# A helical minibinder against a Brachyspira acetyltransferase

A phenylalanine lies on a strand of this Brachyspira acetyltransferase, with a loop rich in asparagine and tyrosine to one side and helices bearing lysine and arginine to the other. An 85-residue minibinder faces this site with its second and third helices. All structures here are computed, and every verdict on binding comes from a prediction rather than a measurement.

Target sequence, possibly a single domain: MNNIILQDVKKEDISIFKNKLQESFIFGAQNYFGKDITDKIPEEKDIDESLNTNGTYSYHLILDNKKVGGTIVEINDKTNHNELHFFFIYPEHQNKKIGYLSWKAIENKYPKTKIWTCYTPYFEKRNINFYVNKCGFHIVAFYNQYNKLEGIDSGPEEFFKFEKVINK

Starting binder, the first lead: NDEIEKLLSEAFELASKISGEEALQYFQSFLEVIFFFIYFFFFDDDDDDDDDDDDEDDDVKIILEMLKFLLRQLEEFLEEQEKKQ

Predicted structure:
């Protein structure tokens, strides 16, 4: 079984890491909305907010000494309610096995976690299927302009909040 | 799928009892997302990105998850609506 290694994103890598994140999300969005989408999504300011939030950690996903994706997680040591801010596999490396192994590596790195939370745009069917059917997440909220999440002022109008409750 | 149709029918019935434009818009938007998924799961072949043979069961599971969550939200909203009357 191939092992995914979580490698800290260093300061000199941050710009490339953000570009790869945006490329991976744009690739997904183009599958659903067409190739004429040129807007950077998520916006760099949203990525920077995650990078600058206290308690966040950024990792390259490494398989066979190659970067295949990345993640930003927020860890709360007081509650052990942790958040997956971003999780992406590079378009050229996307498959179910790499995604699942990468999630398990994250989950195993933070074994004290009681609840994992993530948010996904409504149109990301592949990611929703992955979180629900492969990772064991459940839908716990739906947001739109009539039920807004505080602090969100850009991105898709409709999105879901997912939780995975860790039972030991 | 008979369970999907049943839950959709229940959701429409509960939604018909909503009082208030913002609440109605919220639940209509949620229903539209569910119909988006039903449409693309049953009419869009570009969705496959892995070798797993149970993708149709996975799609139904997602739609049921959304519908069950929607129904819970509708019931909670209507209970709160009745308290204010």
């Amino acid at each position: 079984m191939n092992n995914i290694i979580l490698q800290d994103v260093k300061k000199e890598d941050i710009s490339i890491f953000k570009n790869k994140l945006q490329e991976s999300f744009i690739f997904g969005a183009q599958n659903y909305f067409g190739k004429d989408i040129t807007d950077k999504i998520p916006e760099e300011k949203d990525i920077d907010e995650s990078l600058n939030t206290n308690g966040t950690y950024s990792y390259h996903l490494i398989l066979d000494n190659k970067k295949v994706g990345g993640t930003i997680v927020e860890i709360n040591d007081k509650t052990n309610h942790n958040e997956l801010h971003f999780f992406f596999i590079y378009p050229e490396h996307q498959n179910k096995k790499i995604g699942y192994l990468s999630w398990k590596a994250i989950e195993n790195k933070y074994p004290k976690t009681k609840i994992w939370t993530c948010y996904t745009p409504y149109f990301e069917k592949r990611n929703i299927n992955f979180y629900v059917n492969k990772c064991g997440f459940h839908i716990v909220a739906f947001y739109n302009q009539y039920n807004k999440l505080e602090g969100i002022d850009s991105g898709p109008e409709e999105f879901f909040k997912f939780e995975k409750v860790i039972n030991k | 799928n008979d369970e999907i149709e049943k839950l959709l029918s229940e959701a429409f019935e509960l939604a018909s009892k909503i009082s208030g434009e913002e609440a109605l818009q919220y639940f209509q938007s949620f229903l539209e997302v569910i119909f988006f998924f039903i449409y693309f799961f049953f009419f869009d072949d570009d969705d496959d990105d892995d070798d797993d043979d149970d993708d149709e069961d996975d799609d139904v599971k997602i739609i049921l998850e959304m519908l069950k969550f929607l129904l819970r939200q509708l019931e909670e909203f209507l209970e709160e609506q009745e308290k204010k009357q």

Mutations are always in the binder. Residues numbered above 85 belong to the target, as does Tyr32.

## Helix 2 and the Asn144 loop

Would a mutant with leucine in place of Glu22, isoleucine in place of Phe37, glutamate in place of Asp49 and tyrosine in place of Phe69 be predicted to bind more weakly or more strongly than the starting design? Glu22 touches Tyr146, Phe37 meets Tyr122, Lys125 and Ile128, Asp49 has no steady partner, and Phe69 covers Ile139 to Ala141.

More weakly, by prediction. The mutant cannot be placed reliably on the target, so no contacts explain the loss.

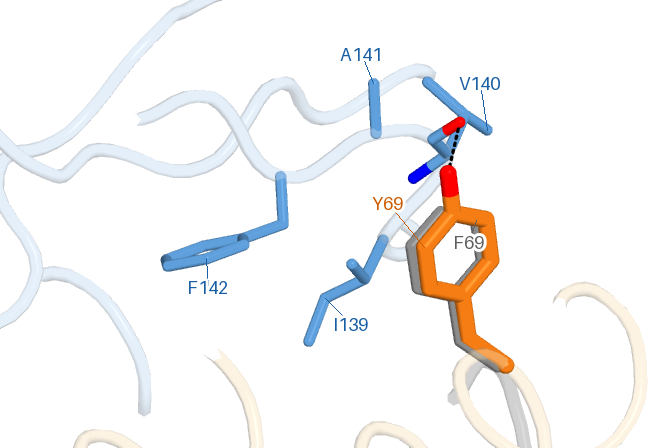
Tyrosine in place of Phe69 near Ile139 to Phe142, with the old side chain gray, the new one orange and target residues blue. In every panel, a dashed line is a polar contact in that particular model; only those that persist from model to model count as bonds in the text.

Does computed affinity improve with glycine in place of Gln25, histidine in place of Tyr26 and glutamate in place of Phe36? Gln25 touches Tyr146, Tyr26 hydrogen-bonds to the Phe142 backbone, and Phe36 rests against Tyr122 and Phe123.

Yes, predicted affinity improves, and this becomes the current lead. Gly25 only grazes Tyr146, but His26 reaches it and hydrogen-bonds to Asn144, while Glu36 forms a salt bridge with Lys125. These polar pairings may help, though none is tested separately.

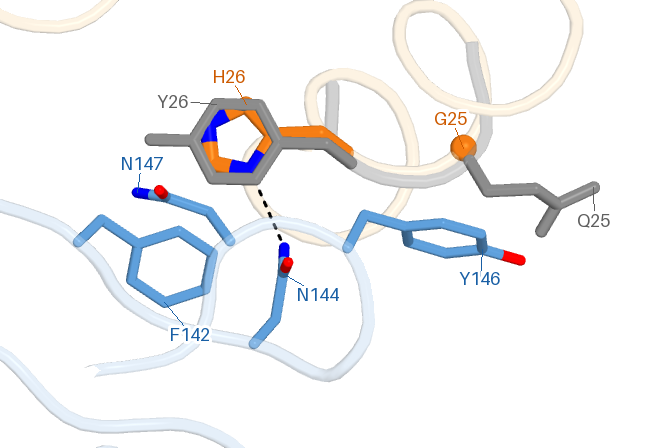
Histidine in place of Tyr26 and glycine in place of Gln25, beside Phe142, Asn144, Tyr146 and Asn147.

True or false: would glutamate in place of Ser29, which hydrogen-bonds to Asn144 and Glu158, outperform the current lead?

True, in the model, and the mutation is kept. Glu29 hydrogen-bonds to Asn144 and Gln145 and lies against Tyr146. Its longer reach apparently outweighs the repulsion from nearby Glu158.

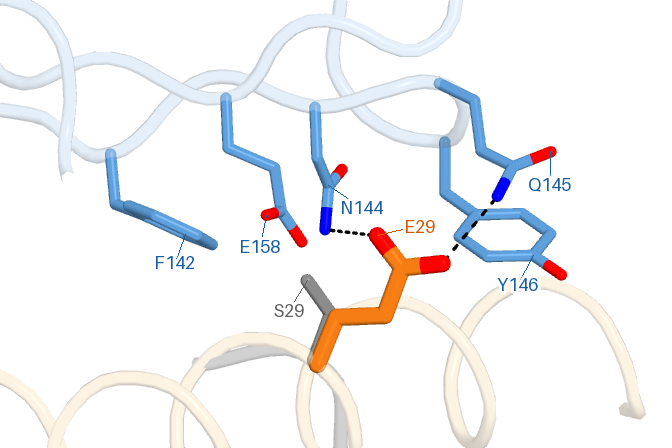
Glutamate in place of Ser29, near Asn144, Gln145, Tyr146 and Glu158.

## The target's helices and strands

With threonine in place of Ile62, which touches Ile128 and Val132, does modelled binding match, exceed or fall short of the current lead's?

Predicted binding matches it, so the lead stands. Thr62 hydrogen-bonds to Asn129 and Asn133, plausibly an even trade for the hydrophobic contact it gives up.

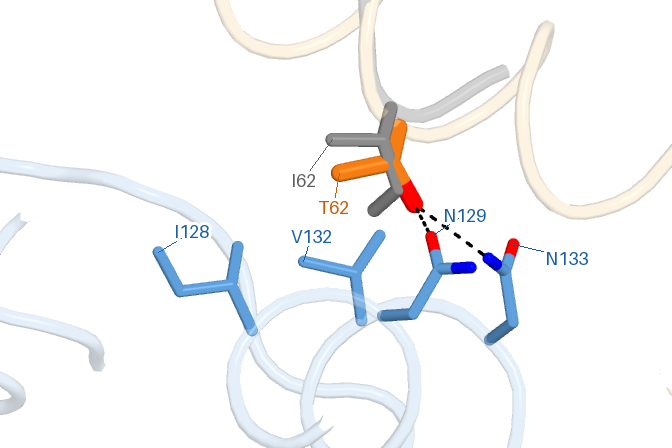
Threonine in place of Ile62, among Ile128, Asn129, Val132 and Asn133.

What do tyrosine in place of Val33 and serine in place of Glu36 do to predicted affinity? Val33 sits among Tyr122, Phe142 and Phe160, and Glu36 pairs with Lys125.

They sharply reduce computed affinity. Tyr33 hydrogen-bonds to the Tyr122 backbone but loses Phe142, and Ser36 cannot make the salt bridge. Tyrosine may be too bulky for this aromatic cluster, though either mutation could be responsible.

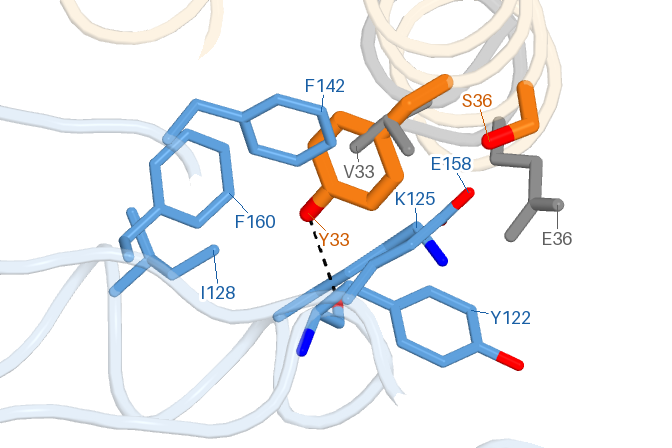
Tyrosine in place of Val33 and serine in place of Glu36, with Tyr122, Lys125, Phe142 and Phe160.

Would glutamate in place of Phe69, the ring covering Ile139 to Ala141, be expected to weaken or strengthen binding?

It is predicted to weaken it greatly. Glu69 still meets Val140 and Ala141 but loses Ile139, and the binder's distant Phe40 and Phe41 shed contacts too. A carboxylate is probably poor cover for this nonpolar stretch.

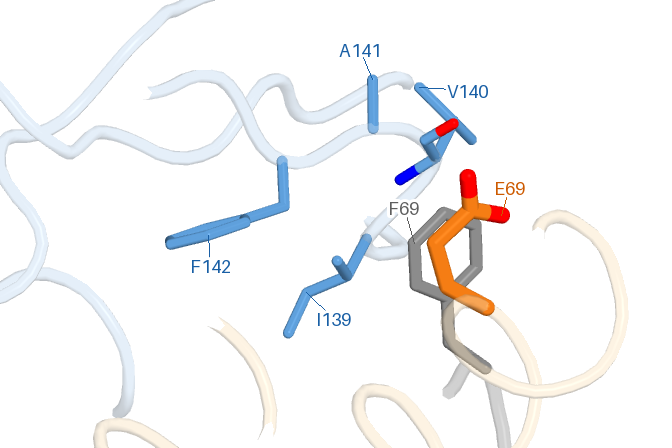
Glutamate in place of Phe69, against Ile139 to Phe142.

## The edges of the interface

Does methionine in place of Gly25, which only brushes Asn144 and Tyr146, improve predicted affinity?

No, modelled affinity holds steady and glycine stays. Met25 settles against Tyr146, but this peripheral contact seems to add little.

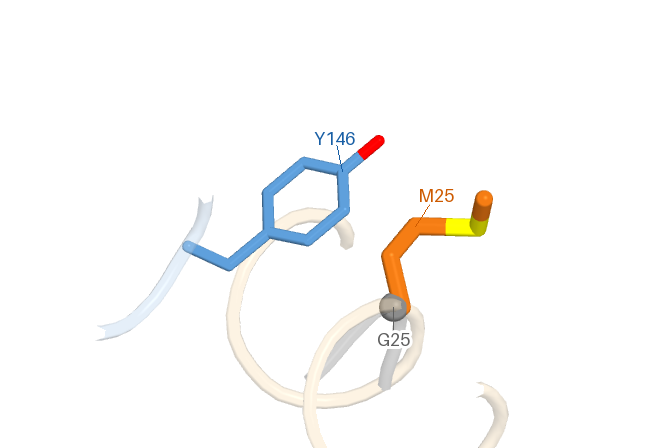
Methionine in place of Gly25, beside Tyr146.

Is it true that aspartate in place of both Phe37 and Phe40, leucine in place of Asp50 and proline in place of Asp58 would beat the current lead? Both rings touch Lys125, with Phe37 also on Ile128 and Phe40 on Tyr32 and Arg126. Asp50 has no steady partner, while Asp58 engages Asn133 and Lys134.

No, the mutant is predicted to do far worse. Asp37 gains a salt bridge to Lys125, but Asp40 and Leu50 make no lasting contact, and Pro58 loses the Asn133 hydrogen bond and Lys134 salt bridge. Charge pairing seems unable to repay these combined losses.

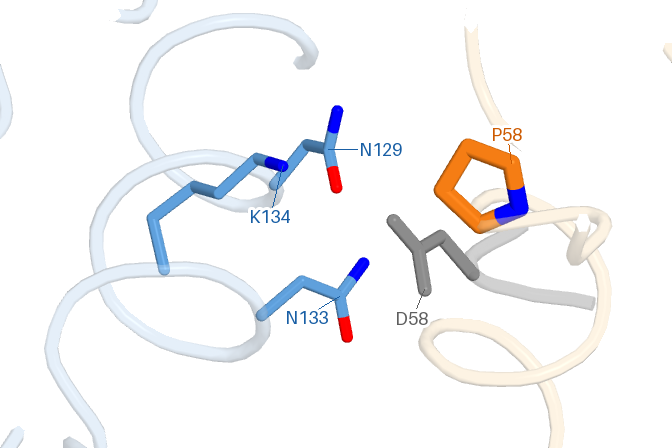
Proline in place of Asp58, near Asn129, Asn133 and Lys134.

With proline in place of Glu29, leucine in place of Phe41 and aspartate in place of Glu65, is computed binding retained, exceeded or diminished? Glu29 holds the Asn144 loop, Phe41 touches Lys125, and Glu65 hydrogen-bonds to the Ile139 backbone.

Predicted binding falls far short, and no dependable arrangement of the complex emerges. Proline lacks the backbone amide hydrogen that a helix needs and may distort helix 2, but there are no contacts to confirm this.

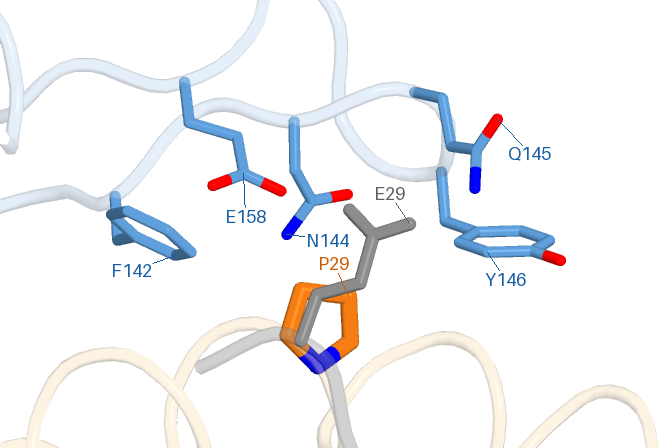
Proline in place of Glu29, near Asn144, Gln145, Tyr146 and Glu158.

What happens to predicted affinity with tyrosine in place of His26, serine in place of Glu29 and leucine in place of Phe40? His26 and Glu29 hydrogen-bond to Asn144, and Phe40 spans Tyr32, Lys125 and Arg126.

Computed affinity drops. Tyr26 and Ser29 resume their original hydrogen bonds, while Leu40 hardly reaches Tyr32 and Lys125. Undoing the gain from Glu29 probably contributes, and the other mutations may add to the loss.

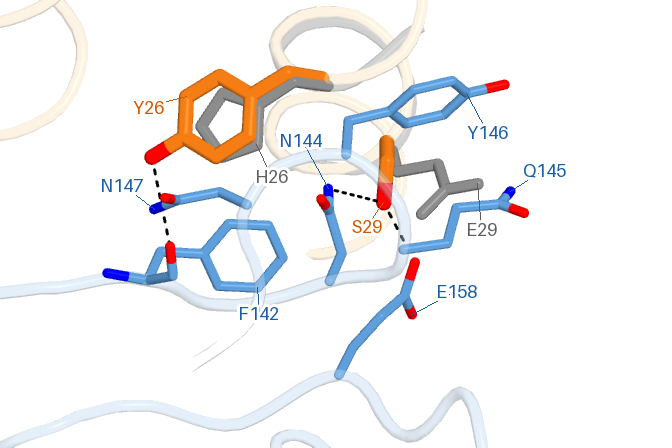
Tyrosine in place of His26 and serine in place of Glu29, beside Phe142, the Asn144 loop and Glu158.

## Around Phe142

Would predicted binding be weaker or stronger with proline in place of Phe30 and glutamate in place of Asp53? Phe30 lies against Phe142 and Phe160, and Asp53 has no steady partner.

Much weaker, in the model. Pro30 keeps Phe142 but loses Phe160, and the binder's His26 slips off Phe142. Since Glu53 also makes no steady contact, a proline disturbing the helix is the likelier cause.

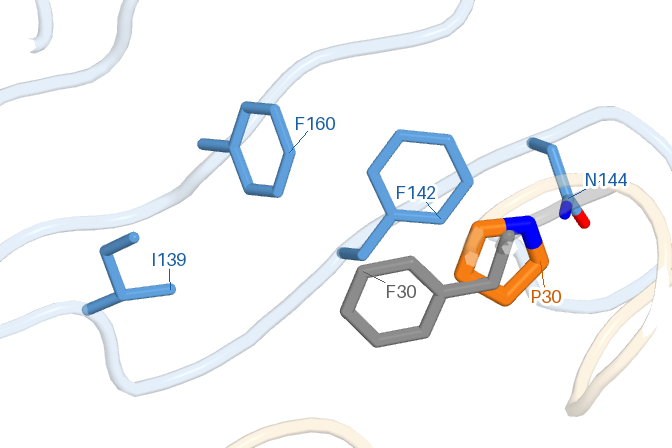
Proline in place of Phe30, with Ile139, Phe142, Asn144 and Phe160.

Does modelled affinity rise with tyrosine in place of both Asp50 and Glu65, and isoleucine in place of Phe69? Asp50 is unengaged, Glu65 hydrogen-bonds to the Ile139 backbone, and Phe69 covers Ile139 to Ala141.

No, predicted affinity falls steeply. Tyr50 stays unengaged, Tyr65 meets Val132 and hydrogen-bonds to His138 but loses the backbone bond, and Ile69 misses Ala141. Either loss along the strand could matter.

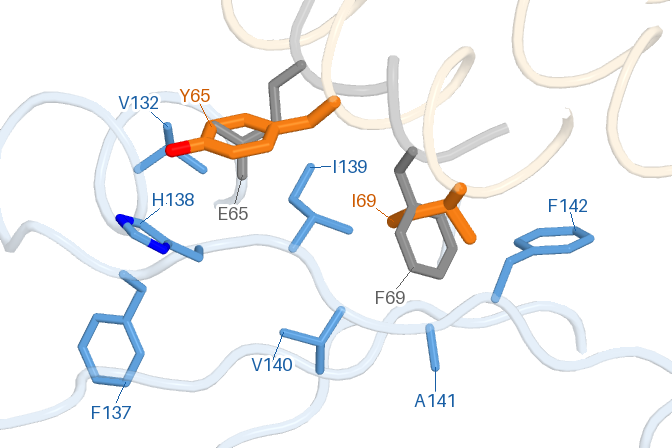
Tyrosine in place of Glu65 and isoleucine in place of Phe69, near Val132 and Phe137 to Phe142.

True or false: would histidine in place of Glu22, which leans on Tyr146, outdo the current lead?

False: the two tie in the prediction, and the lead is unchanged. His22 keeps the contact and adds a hydrogen bond to the Tyr146 backbone, which may be worth little where water competes for it.

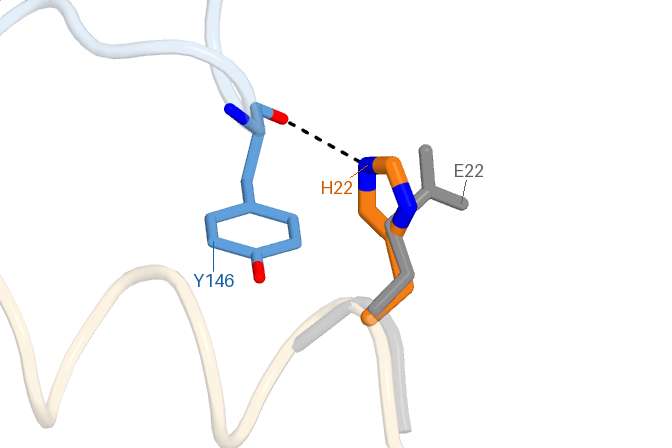
Histidine in place of Glu22, beside Tyr146.

Does a mutant with histidine in place of Glu22, isoleucine in place of Val33, threonine in place of Ile62 and alanine in place of Glu79 match, exceed or trail the current lead? Glu22 touches Tyr146, Val33 the aromatic cluster, and Ile62 both Ile128 and Val132, while Glu79 has no steady partner.

It exceeds the lead in predicted binding, and all four mutations carry forward. Ile33 keeps the cluster and adds Glu158, His22 stays on Tyr146, Thr62 bonds to Asn129 and Asn133, and Ala79 remains unengaged. His22 and Thr62 are each neutral alone, so a snugger fit from Ile33 is a plausible, unproven explanation.

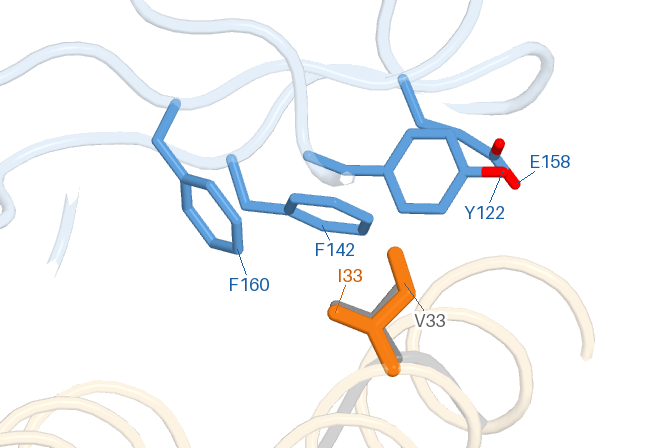
Isoleucine in place of Val33, among Tyr122, Phe142, Glu158 and Phe160.

## From the Asn144 loop to Lys125

How does computed affinity respond to aspartate in place of Glu29, leucine in place of Ile33, tyrosine in place of Phe37 and glutamate in place of Asp58? Glu29 bonds to Asn144 and Gln145, Ile33 touches the cluster and Glu158, Phe37 meets Lys125 and Ile128, and Asp58 engages Asn133 and Lys134.

Modelled affinity drops heavily. Asp29 loses Asn144 yet stays near Glu158, and Leu33 loses its Glu158 contact. Tyr37 gains a hydrogen bond to the Tyr122 backbone and Glu58 a salt bridge to Lys96. Exact length and shape may matter more than these additions, though the culprit is unresolved.

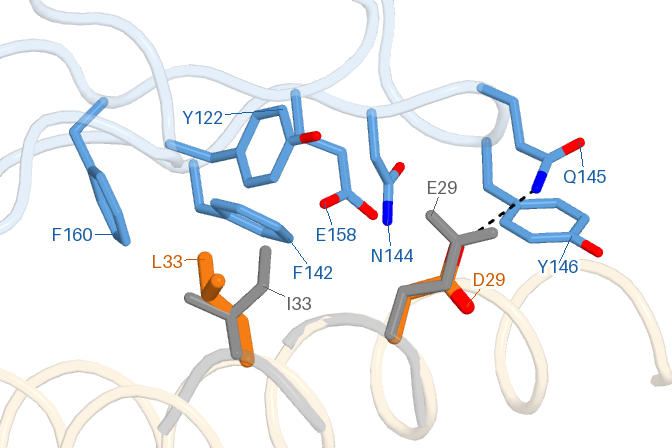
Aspartate in place of Glu29 and leucine in place of Ile33, with Tyr122, Phe142, Asn144, Glu158 and Phe160.

Would leucine in place of Phe30 and asparagine in place of Lys61 be expected to give weaker or stronger binding? Phe30 rests on Phe142 and Phe160, while Lys61 just skims Asn133.

Stronger, by prediction, and this becomes the current lead. Leu30 keeps both aromatic partners, Asn61 hydrogen-bonds to Asn133, and the binder's Phe69 now reaches Phe142, although its Glu36 loses the Lys125 salt bridge. The smaller leucine may let the helices settle closer, but the credit cannot be divided.

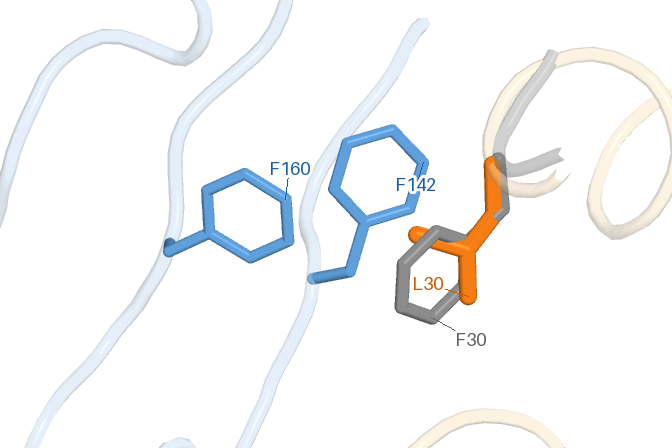
Leucine in place of Phe30, against Phe142 and Phe160.

Does tryptophan in place of Phe40, which spans Tyr32, Lys125 and Arg126, improve modelled affinity?

No, predicted affinity is about level, so phenylalanine stays. Trp40 keeps Tyr32 and Lys125 but loses Arg126, while the binder's Glu36 regains its salt bridge. These changes may roughly cancel.

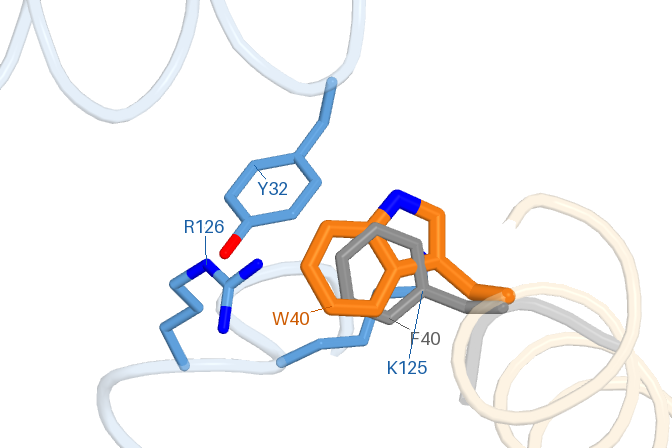
Tryptophan in place of Phe40, near Tyr32, Lys125 and Arg126.

## The whole interface

The best design overall is the mutant that introduces Leu30 and Asn61. It has a confidently modelled interface and is predicted to bind far better than the starting design.

Its sequence: NDEIEKLLSEAFELASKISGEHALGHFQELLEIIFEFIYFFFFDDDDDDDDDDDDEDDDVNTILEMLKFLLRQLEEFLAEQEKKQ

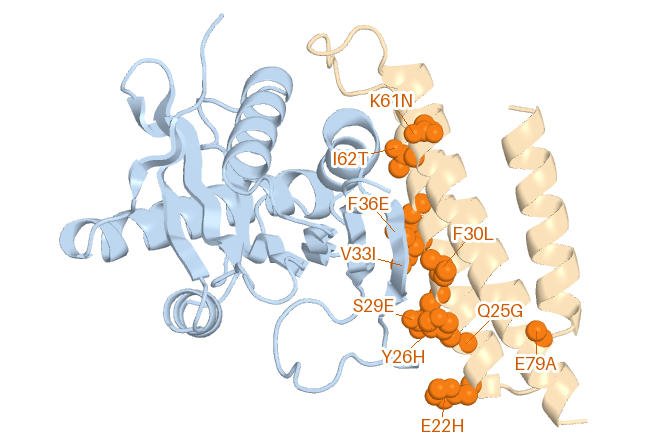
The final complex, with the target pale blue, the binder pale orange and side chains that differ from the start shown as orange spheres.

The predictions favor a hydrophobic center, with the binder's Leu30 and Ile33 against Phe142 and Phe160, and its Phe69 along Ile139 to Phe142. The best designs also keep aromatic rings at binder positions 37, 40 and 41 around Lys125.

Polar side chains suit the margins. The Asn144 loop favors the binder's Glu29, with His26 alongside. On helix 3, Asp58, Asn61 and Thr62 meet Asn133, and Glu65 bonds to the Ile139 backbone. Binder positions 22, 25 and 62 tolerate alternatives, and the salt bridge from position 36 appears dispensable.

The clearest thing to avoid is glutamate at position 69. With less certainty, because they appear only in combinations, the predictions also disfavor proline in the contacting helices, tyrosine at 33, a shorter acid at 29, and aspartates replacing the rings around Lys125.